A surface made of a helix and a neighbouring strand poses a mixed chemical problem. Its aliphatic side chains offer shape but no hydrogen bonds, while its polar groups and exposed backbone need partners if they are to give up water. The target here, a BON domain-containing protein from an uncultured Caudovirales phage, presented such a surface to a 117-residue nanobody.

Target sequence: MLAKRYALINADGVVVNCIVGALTPQQEQMILAAENSINGATQILGVEADTAMWIGGSYTDGAFIAPPAPEPLPEPLPEVITEPEI

Starting nanobody: QVQLQESGGGLVQAGGSLRLSCAASGSISGSDFLGWYRQAPGKQRELVAVIVNEVTVYADSVKGRFTISRDNAKNTVYLQMDSLRPEDTAVYYCNARLFTPSREKYWGQGTQVTVSS

The predicted pose of the binder on its target:
Amino acid sequence: MLAKRYALINADGVVVNCIVGALTPQQEQMILAAENSINGATQILGVEADTAMWIGGSYTDGAFIAPPAPEPLPEPLPEVITEPEI
Amino acid sequence: QVQLQESGGGLVQAGGSLRLSCAASGSISGSDFLGWYRQAPGKQRELVAVIVNEVTVYADSVKGRFTISRDNAKNTVYLQMDSLRPEDTAVYYCNARLFTPSREKYWGQGTQVTVSS
């Protein structure tokens, strides 16, 4: 079956990009080289069109793992007050 | 040896459309990769769309809204951007990657696209 989507995965197993297309193996390697120079991707993996995957998630043991839920945003930093006022 | 010049960027309201063009000076064949990347402030440059031998590749986030096309006779690649959203705001860069032993790659200087809500 021809892949219709691809995950770009870095050396730490993090999914750094997700793309849609149908590539030959040579074209996959050219895309991978381009992505490596931008985001450090070391693997391009073809997947089924309906595969769940997430930028920022992981690819481990043949499975995609969603990224952790984001933590609540911290309170805004206080307004900066310069020393010259004192 | 190849220079890329983007045009067509600008300010547009959400839901609107823009068409980017990238003209290449120099020899580019249909087997070379031509395409578009974008970079929003504080983020890494990311692939938007690439065309090679009439095969098209899109980032998941733009599939169905953006269309890449190529006119080999004019050495020009186009990006039709429809249903624009504020998150599409970025500098858009044209990119060429030659399918040669040296694997030469070239970037344009970028064109700003700003999508207001």

All structures and binding outcomes described here were computed, not measured. Residues are numbered sequentially along each chain, not by an antibody scheme. Each candidate was made from the best design so far, called the template, and compared with it.

## Candidate 1: F33V and Y58W

F33V shrank an aromatic residue in the binder's CDR1, and Y58W enlarged one in CDR2. The starting design had no reliable placement on the target, so neither had known partners. The variant's affinity was estimated to be lower than the template's. It too lacked a dependable pose, leaving the decline unexplained.

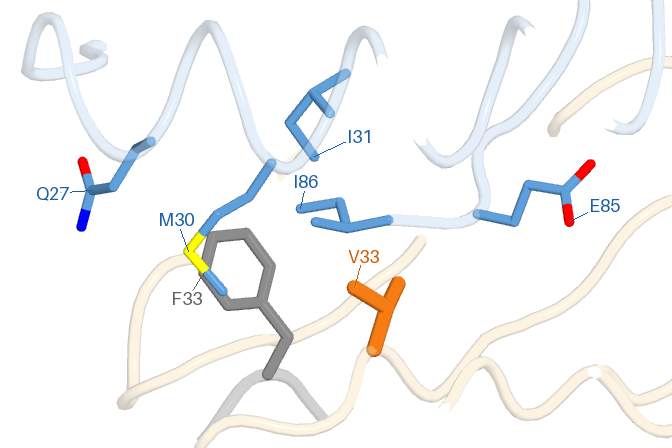
F33V near target Q27, M30, I31, E85 and I86, with the old side chain gray, the new one orange and the target's residues blue. In every panel, a dashed line is a polar contact in that particular model; the description keeps to bonds found in a majority of the models.

## Candidate 2: N53L and Y58R

In CDR2, N53L exchanged an amide for a hydrocarbon and Y58R a ring for a positive charge, both at positions without established contacts. Taken as a pair, the substitutions might well loosen binding, the prediction suggested. The pose stayed uncertain, and neither could be singled out.

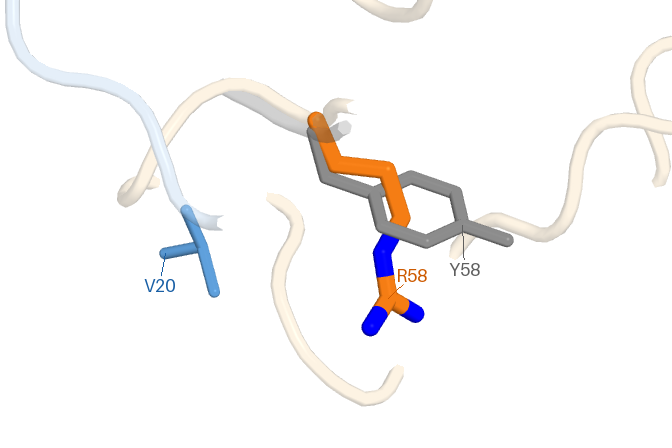
Y58R beside target V20.

## Candidate 3: T56A and V57L

T56A removed a hydroxyl and a methyl group from CDR2, while V57L lengthened the next side chain. Neither original residue had assignable partners. Against the target, the variant was predicted to perform worse than the template. No credible interface emerged to explain why.

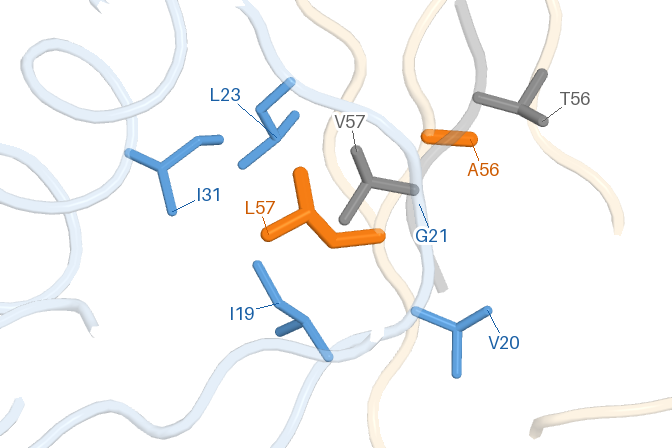
T56A and V57L with target I19, V20, G21, L23 and I31.

## Candidate 4: V57Q

V57Q put a polar amide in place of the same valine, whose surroundings were still undefined. Bearing this substitution, the binder was expected to bind less strongly. Its placement was again doubtful, so the starting design remained the template.

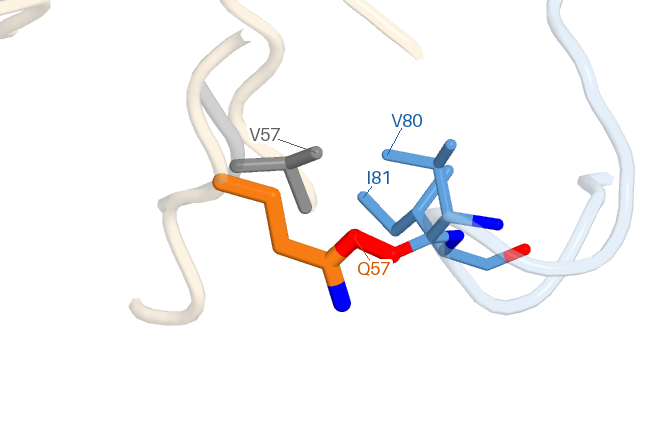
V57Q with target V80 and I81, the old binder laid onto the new pose.

## Candidate 5: V55T and R103K

V55T replaced a methyl group with a hydroxyl in CDR2, and R103K exchanged one cation for another in CDR3. Neither old residue had known contacts. The variant's affinity was estimated to be higher than the template's, and both substitutions were carried forward.

A defined pose appeared, in which binder T55 grazed target A22, L23 and Q27, while binder K103 made no lasting contact. A less greasy side chain may have suited the spot beside the target's glutamine, although the two changes were not separated.

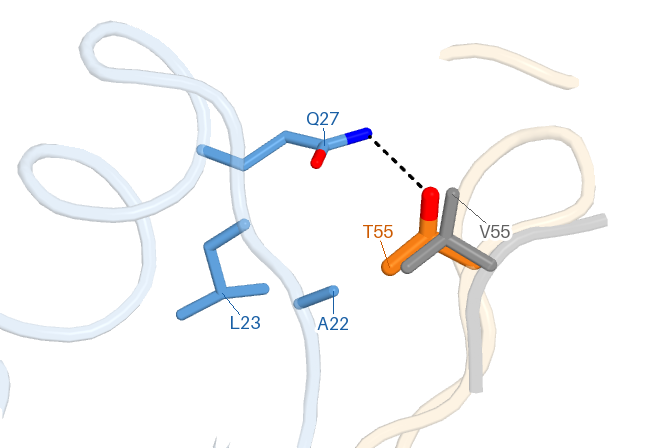
V55T with target A22, L23 and Q27.

## Candidate 6: T55I and K105H

T55I enlarged the residue lying lightly against target A22, L23 and Q27. K105H altered a CDR3 lysine that just reached target S37. Together, by prediction, they might well make the binder hold less tightly than the template. The pose became unreliable. Isoleucine may have been too bulky at position 55, but the histidine could equally have been responsible.

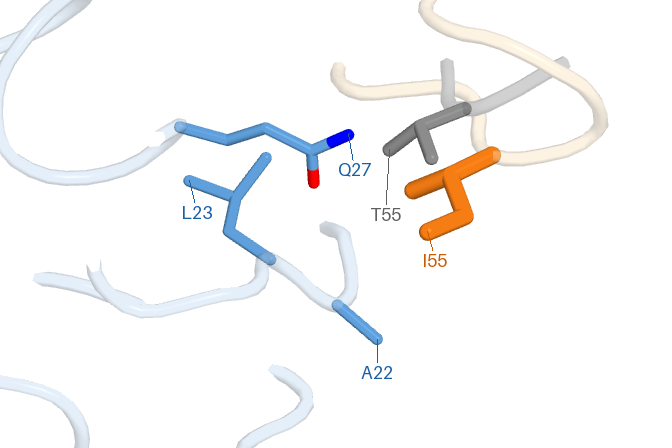
T55I with target A22, L23 and Q27.

## Candidate 7: Y58W and R97V

Y58W changed a residue whose backbone was hydrogen-bonded to that of target V20. R97V shortened a CDR3 arginine that rested on target A34. The variant was predicted to perform worse than the template, and it could no longer be placed with confidence. Valine may have lacked the reach to cover the target's helix, or the larger ring may have disturbed the backbone pairing.

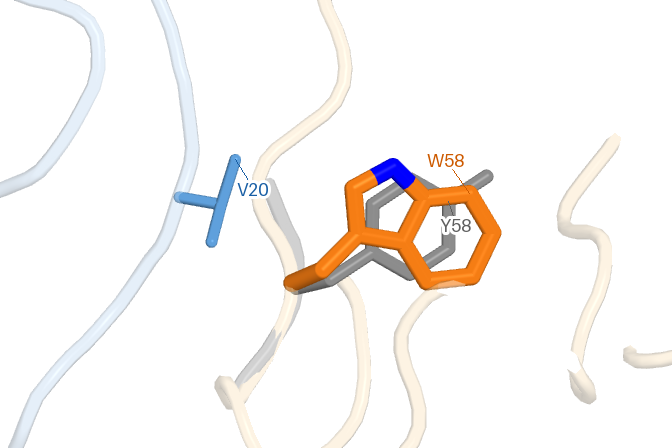
Y58W beside target V20.

## Candidate 8: V57M and Y58M

V57M and Y58M put flexible methionines at adjacent CDR2 positions. The valine had lain against target I19 and L23, and the tyrosine had paired with the backbone of target V20. Bearing both, the binder was expected to bind far less strongly. No trustworthy pose survived. Valine and tyrosine both favor extended backbones, so losing them together may have loosened the segment that met the target's strand.

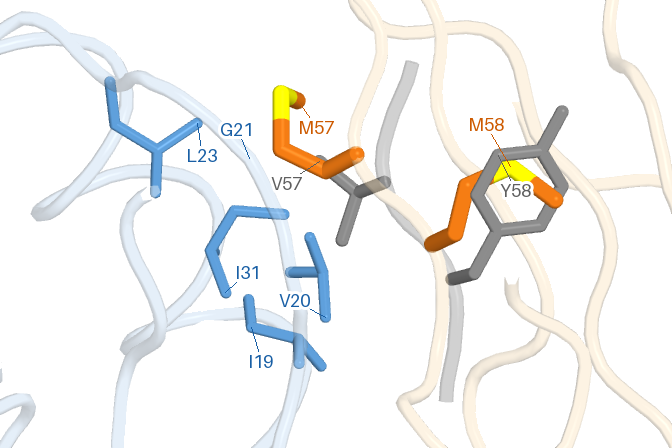
V57M and Y58M with target I19, V20, G21, L23 and I31.

## Candidate 9: S31D and Y58K

S31D added a negative charge at a CDR1 position with no persistent contact, and Y58K put a positive one on the residue paired with target V20. The variant's affinity was estimated to be close to that of the template, which was retained.

Binder D31 brushed target M30, and binder K58 kept the backbone hydrogen bond to target V20. That bond uses only main-chain atoms, and in this candidate it did not need an aromatic ring.

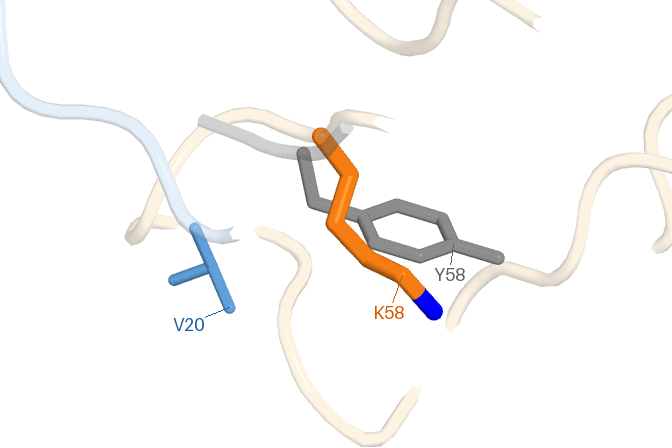
Y58K beside target V20.

## Candidate 10: T56M

T56M lengthened a CDR2 residue that only skimmed target V20 and G21. Taken alone, it might well leave binding as tight as before, according to the model, and it was not adopted. Methionine made the same faint contacts, suggesting that the side chain pointed largely away from the target.

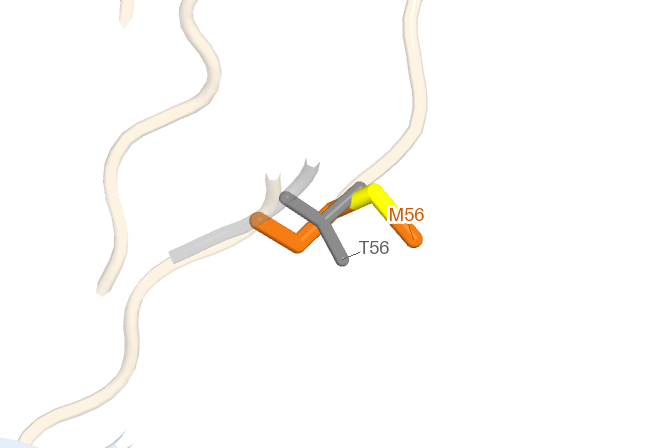
T56M, with no target residue close enough to be drawn.

## Candidate 11: F33R and Y58R

F33R replaced a ring that leaned on target M30 and I31, and Y58R again changed the backbone partner of target V20. Against the target, the variant was predicted to perform far worse than the template. The pose dissolved into uncertainty. A charge pressed against the helix's nonpolar face would be costly to strip of water, a plausible cause, though the second arginine may have contributed.

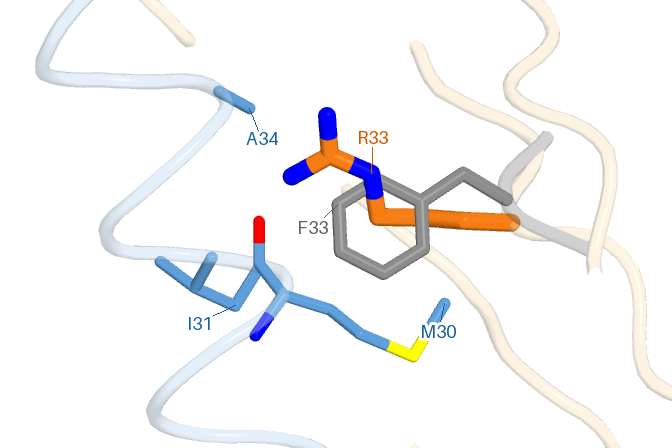
F33R with target M30, I31 and A34, the variant laid onto the earlier design's pose.

## Candidate 12: T56Y

T56Y placed an aromatic ring where threonine had lightly met target V20 and G21. Bearing this substitution, the binder was expected to bind far more strongly, and it became the template.

The tyrosine itself touched the same residues just as lightly, and the differences lay elsewhere. Binder V52 gained a backbone hydrogen bond to target Q27, binder D32 settled against target M30, and binder F33 shifted from target M30 to A34. Binder V57 lost target L23, and binder Q44 lost a hydrogen bond to the backbone of target I38. The ring may have acted indirectly, by adjusting how CDR2 sat, since its own contacts did not explain the gain.

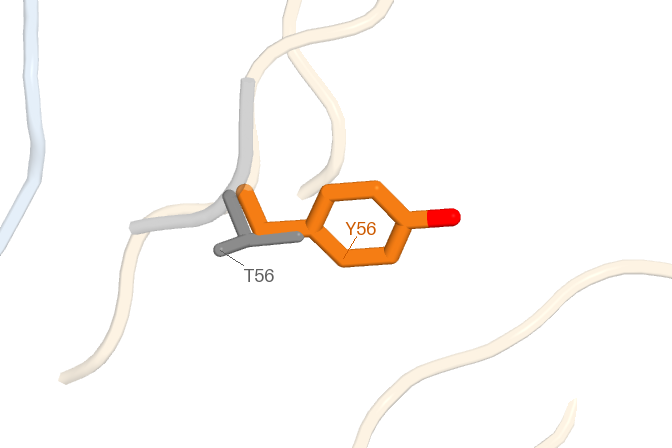
T56Y, with no target residue close enough to be drawn.

## Candidate 13: F99W

F99W enlarged a CDR3 ring that lay on target M30. The variant's affinity was estimated to be close to the template's, and phenylalanine stayed. Tryptophan covered the same methionine. Either aromatic face apparently suited this sulfur-containing side chain, and the extra area found no further partner.

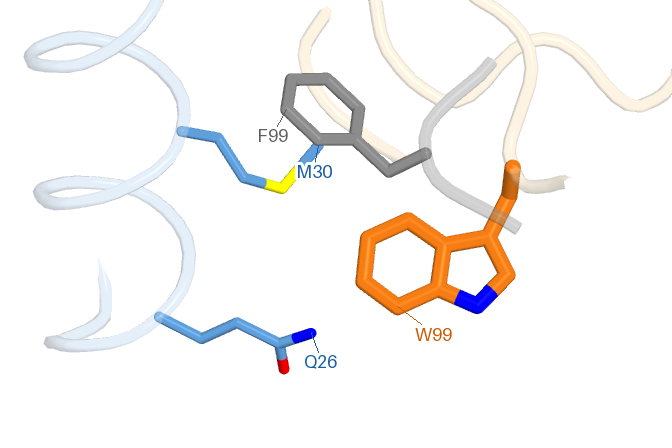
F99W with target Q26 and M30.

## Candidate 14: V57I and Y58M

V57I added a carbon to the valine now nestled against target I19 and I31, while Y58M changed the residue paired with target V20. In combination, the calculation indicated, they might well bind far less tightly than the template. The binder lost its defined placement. Isoleucine preserved valine's branching, so either its added bulk or the neighbouring methionine could have been at fault.

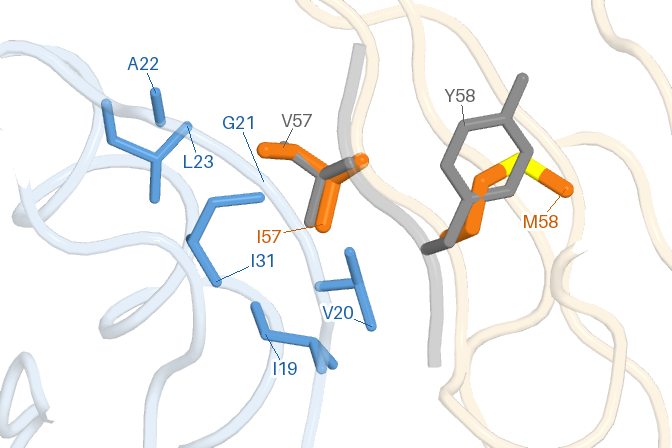
V57I and Y58M with target I19, V20, G21, A22, L23 and I31.

## Candidate 15: V57T

V57T kept the shape of the valine touching target I19 and I31 but turned one methyl into a hydroxyl. The variant was predicted to perform far worse than the template, and no dependable pose remained. With size nearly constant, polarity was the likely cause: the target's isoleucines could offer a buried hydroxyl nothing in exchange for water.

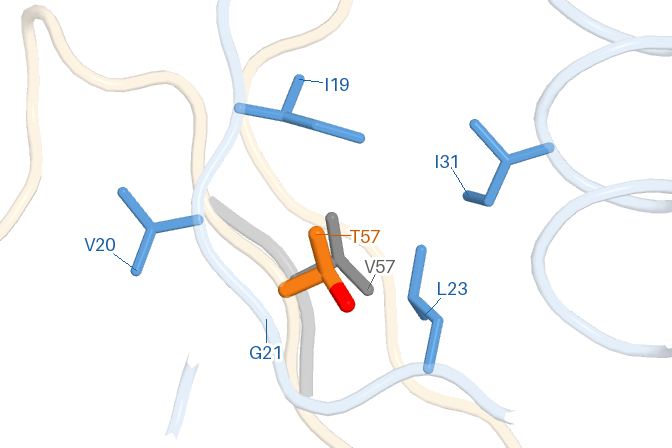
V57T with target I19, V20, G21, L23 and I31, the variant laid onto the earlier design's pose.

## Candidate 16: V57L

V57L kept the residue against target I19 and I31 nonpolar, but lengthened it and moved its branch outward. Bearing this substitution, the binder was expected to bind far less strongly.

The pose held, but leucine met target G21, L23 and I31 and no longer I19, while binder N53 lost a hydrogen bond to target Q27. Read alongside the threonine result, this suggested that the site required valine's compact shape as well as its hydrophobicity.

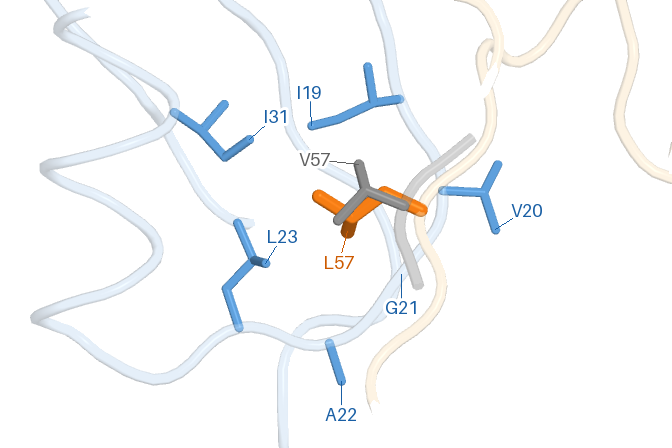
V57L with target I19, V20, G21, A22, L23 and I31.

## Candidate 17: F33Y and V52I

F33Y added a hydroxyl to the ring resting on target I31 and A34. V52I enlarged a CDR2 residue that contacted target Q27, M30 and I31 and made a backbone hydrogen bond to Q27. The variant's affinity was estimated to be close to the template's, and neither change was kept.

Both new residues preserved their predecessors' contacts. Binder T55 came to lie against target Q27, while binder N53 lost its hydrogen bond to it. The helix face seemed to tolerate modest additions that left the ring and the branched hydrocarbon intact.

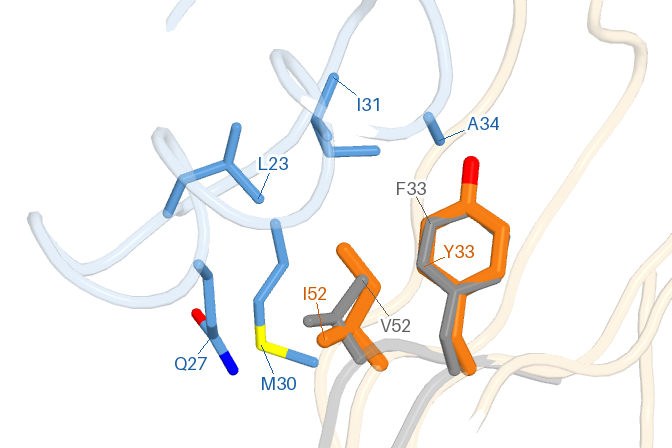
F33Y and V52I with target L23, Q27, M30, I31 and A34.

## Candidate 18: T55A and Y56M

T55A removed a hydroxyl from a residue that, in this template, was hydrogen-bonded to target Q27. Y56M replaced the ring skimming target V20 and G21. Taken together, the substitutions might well tighten binding, the prediction suggested, and both were carried forward.

Binder A55 grazed target A22, L23 and Q27, and binder M56 grazed target V20, G21 and A22. Binder V57 regained target L23 and binder Q44 its hydrogen bond to the backbone of target I38, although binder F33 left target I31. Candidate 10, which differed from this one only in having T55, had brought no gain, so alanine appeared to be the useful change alongside methionine. A smaller side chain may have let CDR2 seat more closely.

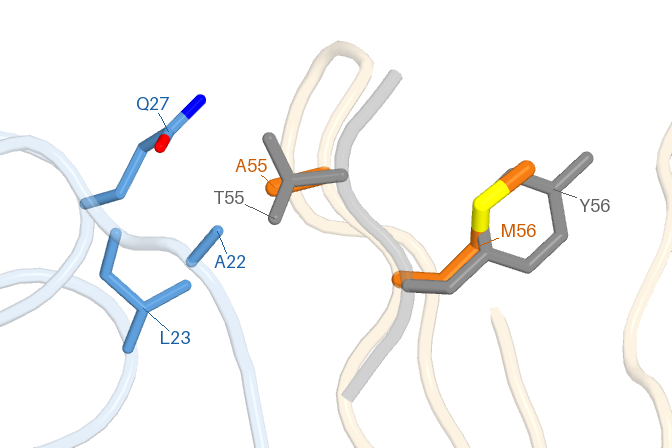
T55A and Y56M with target A22, L23 and Q27.

## Candidate 19: N53E and A55D

N53E and A55D introduced carboxylates into CDR2. The asparagine had lightly touched target Q27 and M30, and the alanine target A22, L23 and Q27. Against the target, the variant was predicted to perform far worse than the template.

Binder D55 pressed against target Q27 and hydrogen-bonded to it, while binder E53 found no stable partner. Binder V52 lost both its backbone bond to target Q27 and its contact with target M30, and binder F33 slid from target A34 to M30 and I31. The new bond may have come at the expense of the loop's seating, though neither charge was tested alone.

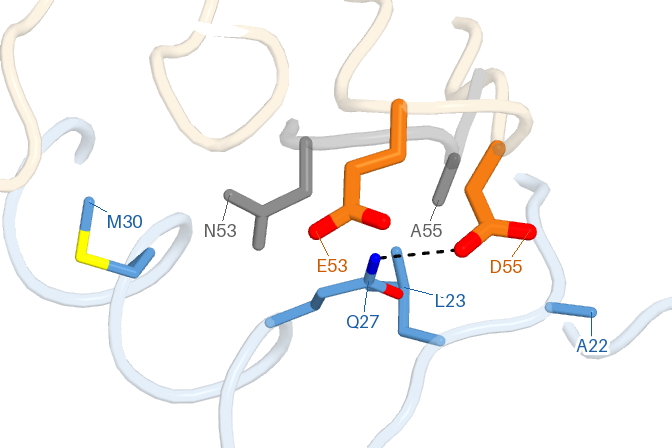
N53E and A55D with target A22, L23, Q27 and M30.

## What the target asked of a binder

The best design was candidate 18, which differed from the start by V55A, T56M and R103K. It was predicted to bind far better than the starting nanobody, through a confidently modelled interface.

Final sequence: QVQLQESGGGLVQAGGSLRLSCAASGSISGSDFLGWYRQAPGKQRELVAVIVNEAMVYADSVKGRFTISRDNAKNTVYLQMDSLRPEDTAVYYCNARLFTPSKEKYWGQGTQVTVSS

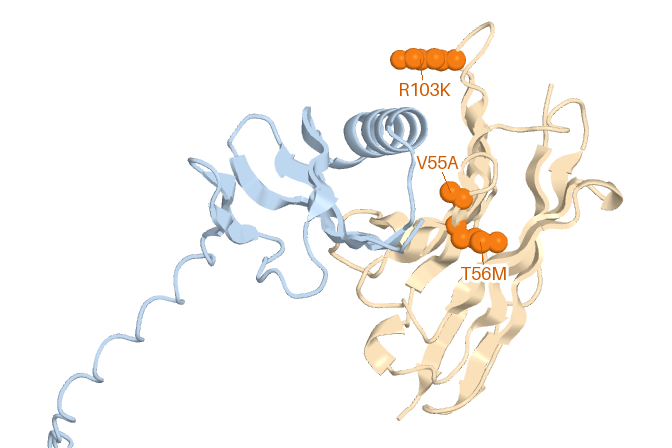
The final complex, with the target pale blue, the binder pale orange and the side chains that differ from the start as orange spheres.

The predictions favored a binder that paired with the target's strand and covered its helix. Along the strand, binder Y58 and D60 made backbone hydrogen bonds with target V20 and C18. Binder D60 also formed a salt bridge with target R5, and binder K63 lay on target V20. Between strand and helix, binder V57 fitted against target I19, L23 and I31. No candidate that replaced this valine matched its template.

On the helix, the models favored a branched hydrocarbon at binder position 52, against target Q27, M30 and I31, with its backbone bonded to Q27. They also favored aromatic rings at binder positions 33 and 99, over target A34 and M30 respectively. Binder D32 added contact with target M30, and binder R97 lay on target A34 and hydrogen-bonded to target S37. Framework residues, never varied, completed the interface: binder Y37, W107 and Q44 met target I38, with Q44 also on target N39 and binder L47 on target E35.

At the margin, the predictions favored a small, uncharged residue at binder position 55, while position 56 accepted quite different side chains and seemed to act indirectly. Tyrosine remained the safest choice at position 58, where only the lysine candidate held level. The predictions argued against polarity or extra length at position 57 and, on the evidence of paired substitutions, against a positive charge at 33 or carboxylates at 53 and 55.